Target, a SET domain-containing protein from Cordycipitaceae: MDPAAALPTPPTTPVKTPSPTTTTTTTKAFVIRPSSTGGMGAYATRALAHNDVILEETPLLVVAERSHLFAALARLSRKRQTKALKLHASDHFKPGTPWLEAVWDTNSFATGVSRETGLFPIAARFNHACEPRDNIHWAYDAARRRLRLWVGAEEGIAEGEELKICYGRTKTPELLYRWYGFRCACGACEGLSDQEVDSFSVKW
Starting design, a minibinder: MLEKEMKELKKYFDKLKEADKKGDDKKYDKYQKKHAKVYAIIEKNPEVVDKFLKKFGLTDEDWVSMLDIVLNYERKQKRKQ

The two are predicted to dock like this:
Amino acid sequence: MDPAAALPTPPTTPVKTPSPTTTTTTTKAFVIRPSSTGGMGAYATRALAHNDVILEETPLLVVAERSHLFAALARLSRKRQTKALKLHASDHFKPGTPWLEAVWDTNSFATGVSRETGLFPIAARFNHACEPRDNIHWAYDAARRRLRLWVGAEEGIAEGEELKICYGRTKTPELLYRWYGFRCACGACEGLSDQEVDSFSVKW
Amino acid sequence: MLEKEMKELKKYFDKLKEADKKGDDKKYDKYQKKHAKVYAIIEKNPEVVDKFLKKFGLTDEDWVSMLDIVLNYERKQKRKQ
Repeated sequence: MDPAAALPTPPTTPVKTPSPTTTTTTTKAFVIRPSSTGGMGAYATRALAHNDVILEETPLLVVAERSHLFAALARLSRKRQTKALKLHASDHFKPGTPWLEAVWDTNSFATGVSRETGLFPIAARFNHACEPRDNIHWAYDAARRRLRLWVGAEEGIAEGEELKICYGRTKTPELLYRWYGFRCACGACEGLSDQEVDSFSVKW
Repeated sequence: MLEKEMKELKKYFDKLKEADKKGDDKKYDKYQKKHAKVYAIIEKNPEVVDKFLKKFGLTDEDWVSMLDIVLNYERKQKRKQ
């Protein structure tokens, strides 16, 4: 297994900026709360319309290459270092893998420029669904240094519905399991059987 | 203040680097545990952290490496059941 080949975020840029969305409500678009499957997830606090922008997040850290992680983190304040290092990381990395590398491989987003990736603590809390069940789409706007999340579902999103993004090129159930440590149950893919999981995970 | 602990943390960090270089996993695990205990004491006192790094000529990158070692240890403990 080659952890360096793991691209935890989708590289393809979808798109285009959606239509400008005017804020017409005092209610925040989503809340982060415990998921029924364990861990955290993002949930709509009100009905959301197609193309509503629900999050624009400035990166905590961006690196041109993975080999730059430790030096780049060290330039941040200690508060920000701790914030980055306290993010969840998959249990699927080899013993001895530096924690920062595990955190990065689990949570980083591609910016769309070469090998550049960034860490976005709020967006990292969004769980995965395979296309077409990813009701939230995302792209990085390099000119504005913002990760942008918006409603991709043409029918909109109901209050209380979980907001999910596609982790991109890692959307095969095997790749999701190997790199992110979860068995996808989104309903758009077949997931993994217990037998398949046993065959992948036991070799240390 | 916390002079003993600062000396211990530096010693354990050096021992960890040595054990890693030699591939001595048993020694690494021993010192990783000791390192985590002393790190927890020092990191609660930000002024002591600054003093520690200055005293031993350590960089902010060294401190990130120490934190990484601690969090990796905590991950190992969770994986044990």
Every structure and every binding outcome below is computed from models, and none has been tested at the bench.

If you tried L67M + N72Q in the binder, what outcome for binding would you anticipate? An improvement, by the prediction, so both swaps carry forward. The two positions sit on helix 4. Leu67 packs against the target's Leu85, and Met67 does the same. Asn72 makes a side-chain H-bond to the backbone of the target's Thr97; Gln72 gives that up for light contact with Gly96, Thr97, Pro98 and Trp99. Perhaps the longer side chains suit this surface better, but the contacts don't settle it, and the two swaps came together, so neither can claim the gain.

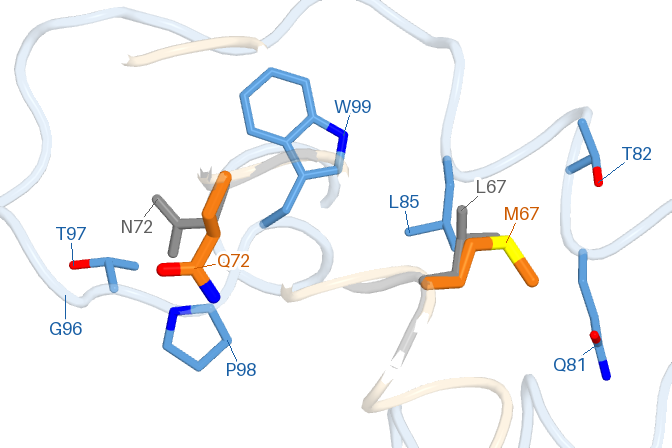
L67M + N72Q, with the old side chains in gray, the new ones in orange and target residues including Leu85, Thr97 and Trp99 in blue. In every panel, a dashed line is a polar contact in that particular model; the description keeps to bonds found in a majority of the models.

Verdict on D60S + R79A? Neutral, as predicted; the running best stays as it was. Asp60, at the start of helix 4, packs on the target's Ala74 and forms a salt bridge with its Arg78. Ser60 keeps the packing but, having no charge, loses the salt bridge. Near the helix's far end, Arg79 only grazes the target's Trp204, and Ala79 has no steady contact. Binder Glu61 picks up packing on Ala74. Losing a salt bridge at no predicted cost may mean that binder Asp50, which also pairs with Arg78, covers for it.

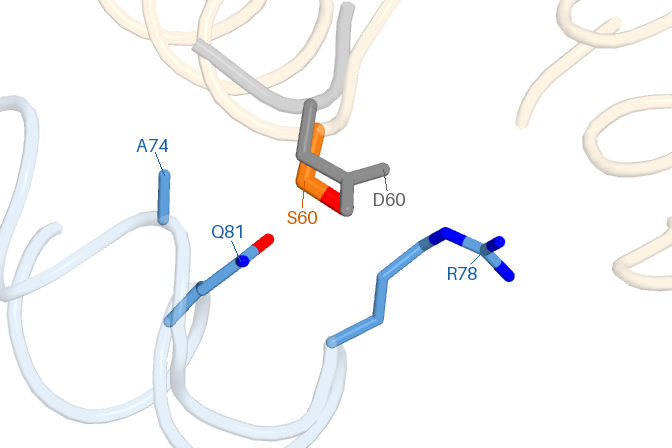
D60S beside the target's Ala74, Arg78 and Gln81.

Is L71M something I'd regret ordering, binding-wise? No, it is predicted to improve binding, and it joins the running best. Leu71 lies on helix 4 and packs on the target's Leu85 and Trp99. Met71 touches the same two residues. The differences appear nearby: binder Met67 now also packs on the target's Gln81, and binder Arg79 gains an H-bond to the backbone of Asp91. A plausible reason is that methionine, being longer and more flexible than leucine, settles more easily against this greasy surface.

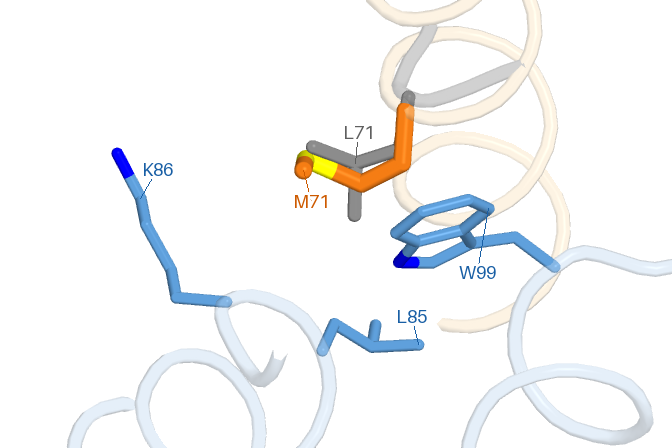
L71M beside the target's Leu85, Lys86 and Trp99.

Is the R75D + R79K variant a weaker or stronger partner for the target? Much weaker, it appears from the prediction, and neither swap is kept. In the running best, Arg75 packs on the target's Trp99 and Arg79 H-bonds to the backbone of Asp91, both from the last stretch of helix 4. With the swaps, the model can no longer place the binder on the target with any confidence, so there are no new contacts to read. One likely factor is charge: Asp75 puts a negative side chain near the target's own Asp91. R79K keeps its positive charge, but the pair was tried together, so its share is unknown.

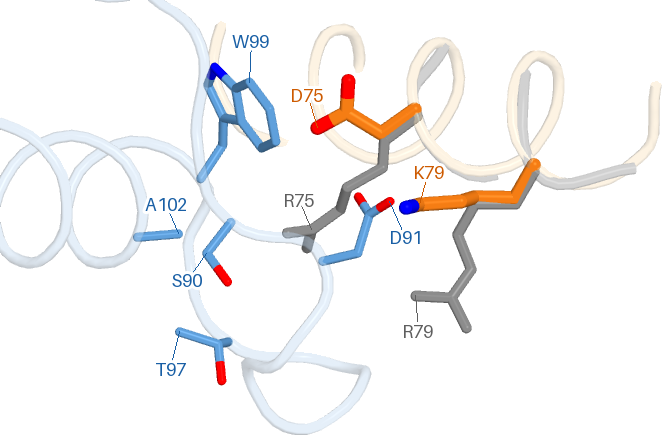
R75D + R79K laid onto the earlier design's pose, near the target's Ser90, Asp91, Thr97, Trp99 and Ala102.

Should M1D + M6F + P46L + K51E be avoided? No, the prediction is that the set boosts binding, and all four swaps carry forward. None of the original residues touches the target steadily. Position 1 is in a loop, 6 on helix 1, and 46 and 51 on helix 3. Only Leu46 reaches the target afterward, brushing Thr82. Other binder residues shift: Glu43 forms a salt bridge with the target's Lys86, Val49 packs on Arg78, and Glu61 trades Phe70 for Ala74, while Met71 lets go of Leu85. The benefit may come through the new Glu43 salt bridge, since opposite charges attract, but nothing here separates the four swaps.

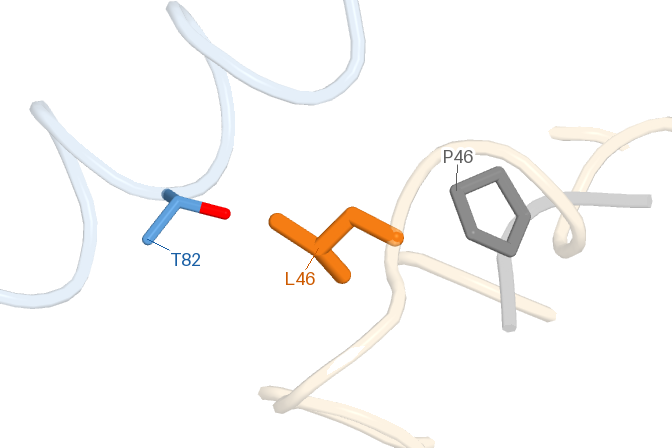
P46L beside the target's Thr82.

True or false: compared with the running best, E61M + V64I + R75L + R79W changes binding to the target very little. False; binding is predicted to deteriorate, and the running best stands. All four positions are on helix 4. Met61 exchanges packing on the target's Ala71 and Ala74 for packing on Phe70. Ile64 keeps Leu73 and Ala74 but loses Phe70 and Gln81. Arg75 had a salt bridge with Asp91, packing on Asp91 and Trp99, and H-bonds to the backbone of Ala89 and Ser90; Leu75 only grazes Asp91. Trp79 likewise replaces an H-bond to the Asp91 backbone with a light touch. Binder Gln72 gains an H-bond to the Thr97 backbone, yet binder Asp68 loses its packing. Uncharged Leu75 cannot pair with Asp91, which probably hurts, though four swaps share the blame.

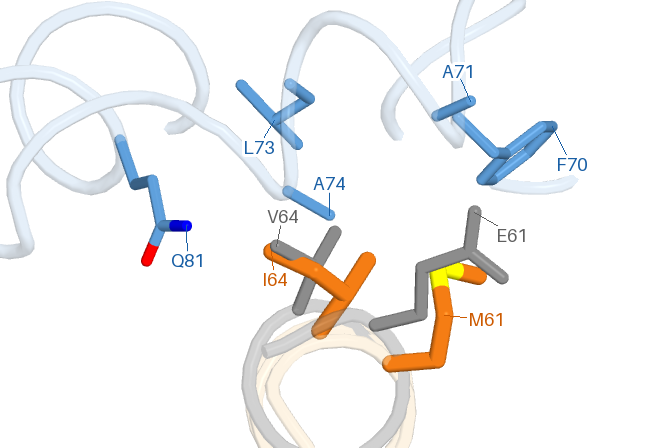
E61M + V64I beside the target's Phe70, Ala71, Leu73, Ala74 and Gln81.

If you tried K54E in the binder, what outcome for binding would you anticipate? Essentially no change, according to the prediction, and the swap is not adopted. Lys54 is on helix 3 and has no steady contact with the target; neither does Glu54. The model does show binder Arg75 losing its H-bond to the Ser90 backbone and its packing on Asp91, without a visible penalty. Reversing a charge probably matters little where the side chain meets nothing on the target.

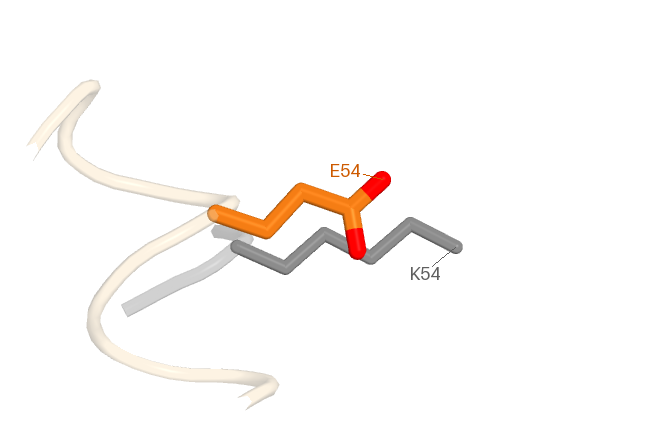
K54E, with no target residue close enough to be drawn.

Verdict on V49M + E61K? Strongly detrimental, as predicted, so the running best is unchanged. Val49, on helix 3, packs on the target's Arg78, while Met49 only skims it. Glu61, on helix 4, packs on the target's Ala71 and Ala74; Lys61 has just slight contact with Phe70 and Ala74. Elsewhere, binder Gln72 loses Trp99 and binder Arg75 loses its packing on Asp91. Putting a positive charge at 61, on the side of the binder that faces Arg78, is a likely problem, but V49M came along with it and may contribute.

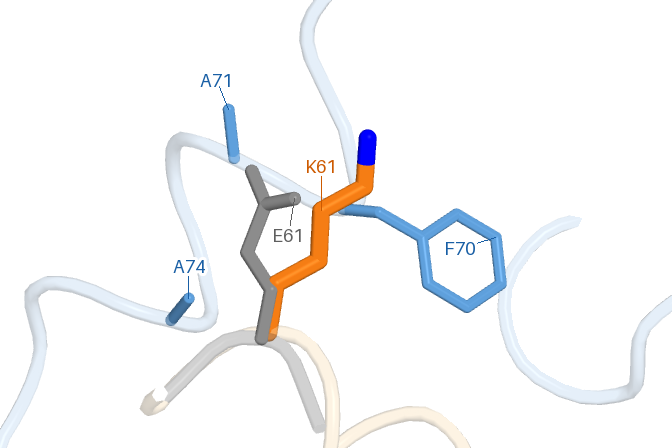
E61K beside the target's Phe70, Ala71 and Ala74.

Is D50F + E61H + D68A + R75K something I'd regret ordering, binding-wise? Probably; binding is predicted to get far worse, and none of the four is kept. On helix 3, Asp50 holds a salt bridge with the target's Arg78. On helix 4, Glu61 packs on Ala71 and Ala74, Asp68 packs on Phe70, Pro98 and Trp99 and H-bonds to the backbone of Trp99 and Leu100, and Arg75 pairs with Asp91. The variant has no trustworthy placement on the target, so what replaces these contacts is unknown. Phe50 and Ala68 cannot supply the charge or H-bonds of the aspartates they replace, a probable cause, but no single swap can be singled out.

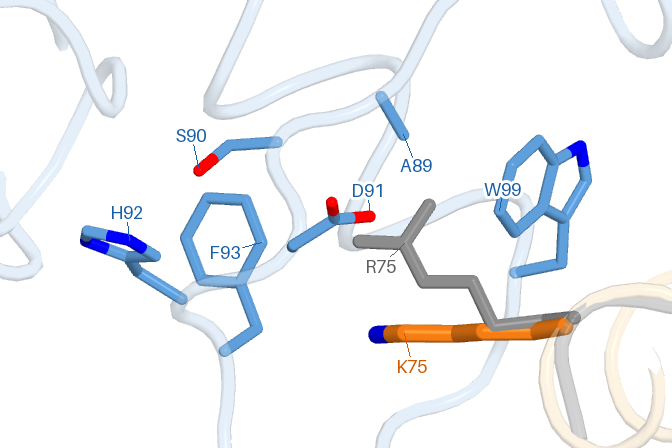
R75K laid onto the earlier design's pose, near the target's Ala89, Ser90, Asp91, His92, Phe93 and Trp99.

Is the M71L variant a weaker or stronger partner for the target? Weaker, it appears from the prediction, and Met71 stays. This single swap on helix 4 restores the original residue. Met71 packs on the target's Lys86 and Trp99; Leu71 packs on Leu85 and Trp99. Binder Glu61 gains Phe70, but binder Arg75 loses both its packing on Asp91 and its salt bridge there. The shorter, stiffer leucine seems to fit less well, in keeping with the earlier gain from L71M.

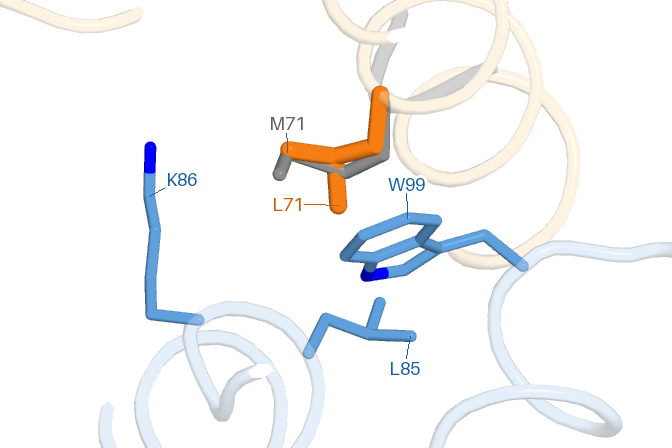
M71L beside the target's Leu85, Lys86 and Trp99.

Should M67W be avoided? Yes, binding is predicted to drop sharply, and the running best keeps Met67. From helix 4, Met67 packs on the target's Gln81 and Leu85. Trp67 touches more, packing on Thr82, Leu85 and Lys86. Around it, though, binder Trp63 loses Arg78, Val64 loses Gln81, and Glu61 swaps Ala71 for Phe70, even as Gln72 gains an H-bond to the Thr97 backbone. Tryptophan is probably too bulky here, making its own contacts at its neighbors' expense.

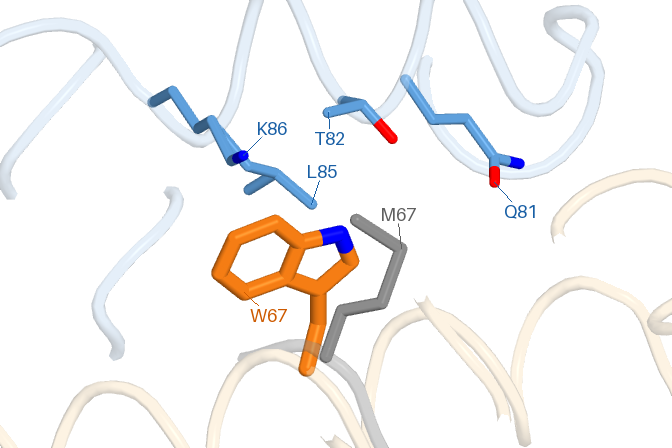
M67W beside the target's Gln81, Thr82, Leu85 and Lys86.

True or false: compared with the running best, D68E changes binding to the target very little. False; binding is predicted to improve, and Glu68 carries forward. Asp68, in the middle of helix 4, packs on the target's Phe70, Pro98 and Trp99 and H-bonds to the backbone of Trp99 and Leu100. Glu68 gives up Phe70 but keeps everything else. Binder Gln72 and Arg75 both gain H-bonds to the Thr97 backbone, though Gln72 stops packing on Trp99. Glutamate keeps the negative charge with a longer reach, which may let the helix sit better against this loop.

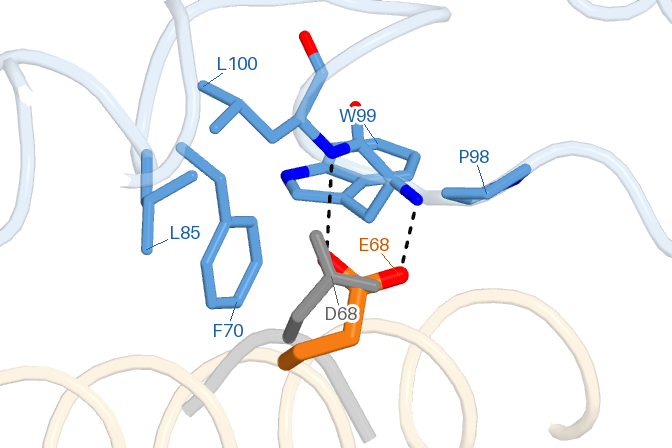
D68E beside the target's Phe70, Leu85, Pro98, Trp99 and Leu100.

If you tried E43G + E68I + R75E + R79K in the binder, what outcome for binding would you anticipate? A steep decline, on the prediction, with nothing carried forward. Glu43, on helix 2, forms a salt bridge with the target's Lys86. On helix 4, Glu68 packs on Pro98 and Trp99 and H-bonds to the backbone of Trp99 and Leu100; Arg75 packs on Trp99 and H-bonds to the backbone of Pro95 and Thr97; Arg79 packs on Pro95. The model finds no dependable placement for the variant. Gly43 and Ile68 both remove a useful negative charge, a likely part of the trouble, but the four effects can't be untangled.

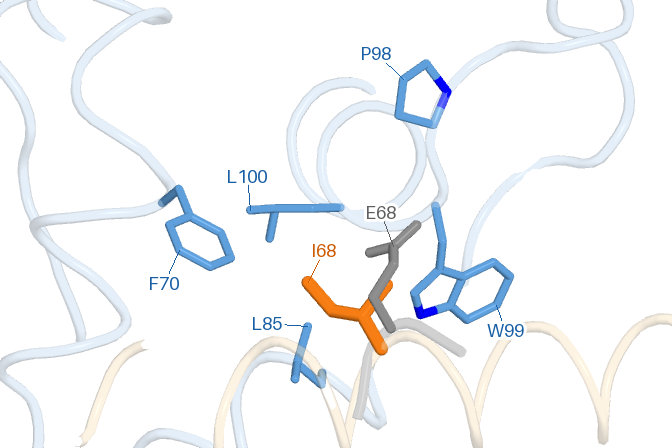
E68I beside the target's Phe70, Leu85, Pro98, Trp99 and Leu100.

Verdict on Y39L + E43Y? Detrimental, as predicted; the running best holds. Both positions are on helix 2. Tyr39 just brushes the target's Thr82, and Leu39 has no steady contact. Glu43 forms the salt bridge with Lys86, whereas Tyr43 packs on Thr82 and Lys86. Binder Met67 loses Gln81, and Glu68 loses Pro98 and its H-bond to the Trp99 backbone, while Gln72 regains Trp99. Neutral tyrosine cannot replace glutamate's charge opposite a lysine, which probably costs something, though Y39L may add to it.

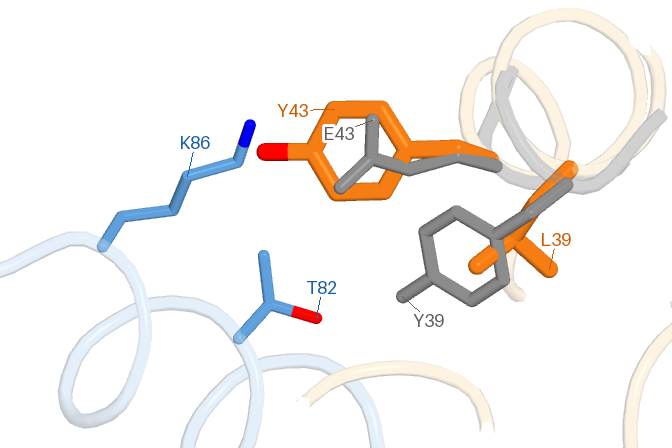
Y39L + E43Y beside the target's Thr82 and Lys86.

Is E68N something I'd regret ordering, binding-wise? Probably; binding is predicted to get worse, so Glu68 remains. This swap stands alone on helix 4. Asn68 keeps the H-bonds to the backbone of the target's Trp99 and Leu100 but no longer packs on Pro98 and Trp99. Asparagine is shorter and uncharged, so the H-bonds by themselves seem not to be enough here.

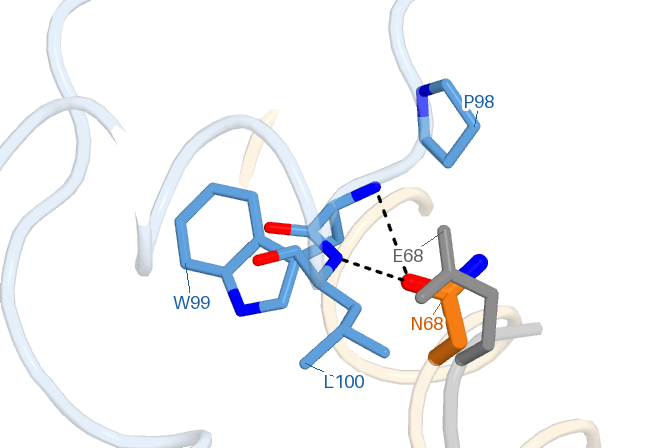
E68N beside the target's Pro98, Trp99 and Leu100.

Is the S65I + M67Y variant a weaker or stronger partner for the target? Far weaker, it appears from the prediction, and neither swap is adopted. On helix 4, Ser65 grazes the target's Phe70, and Ile65 packs on it. Met67 packs on Gln81, Thr82 and Leu85; Tyr67 packs on Leu85 and Trp99 and H-bonds to the Leu85 backbone. Binder Lys78 even gains a salt bridge with Asp91, but Arg75 loses Trp99. As with tryptophan, a rigid aromatic ring probably fits poorly at 67, though S65I may share the blame.

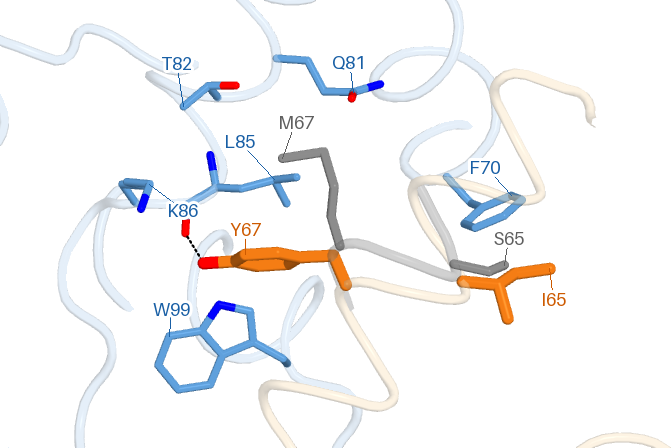
S65I + M67Y beside the target's Phe70, Gln81, Thr82, Leu85, Lys86 and Trp99.

The overall best is the design set by D68E, which also carries L67M, N72Q, L71M, M1D, M6F, P46L and K51E. Its binding is predicted to be far better than the starting design's.
Best design: DLEKEFKELKKYFDKLKEADKKGDDKKYDKYQKKHAKVYAIIEKNLEVVDEFLKKFGLTDEDWVSMMEIVMQYERKQKRKQ

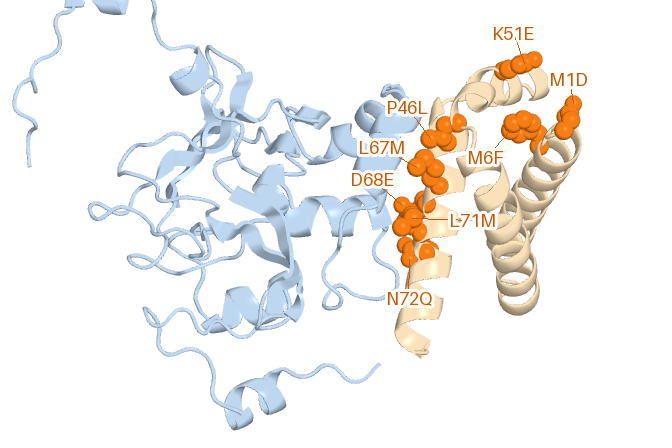
The whole final complex, with the target in pale blue, the binder in pale orange and the side chains that differ from the start as orange spheres.

What does this target want from a binder? The predictions favor a helix 4 that carries most of the interface, with helices 2 and 3 adding charge and support. Positions 67 and 71 call for slim, flexible, greasy side chains against Leu85 and Trp99: methionine beats leucine at 71, and tryptophan at 67 is costly. Position 68 wants glutamate, which combines negative charge, reach and packing beside Trp99; aspartate is second best, and asparagine falls short. Position 75 seems to want arginine, near Asp91, Thr97 and Trp99; every replacement fared worse, but always alongside other swaps. With the same caution, keep glutamate at 43 to face Lys86, an acid at 50 to face Arg78, and glutamate at 61. Position 60 looks more forgiving, as serine there cost nothing in its pairing with R79A. Avoid bulky aromatics at 67, lost negative charge at 68 and, more tentatively, acids at 75.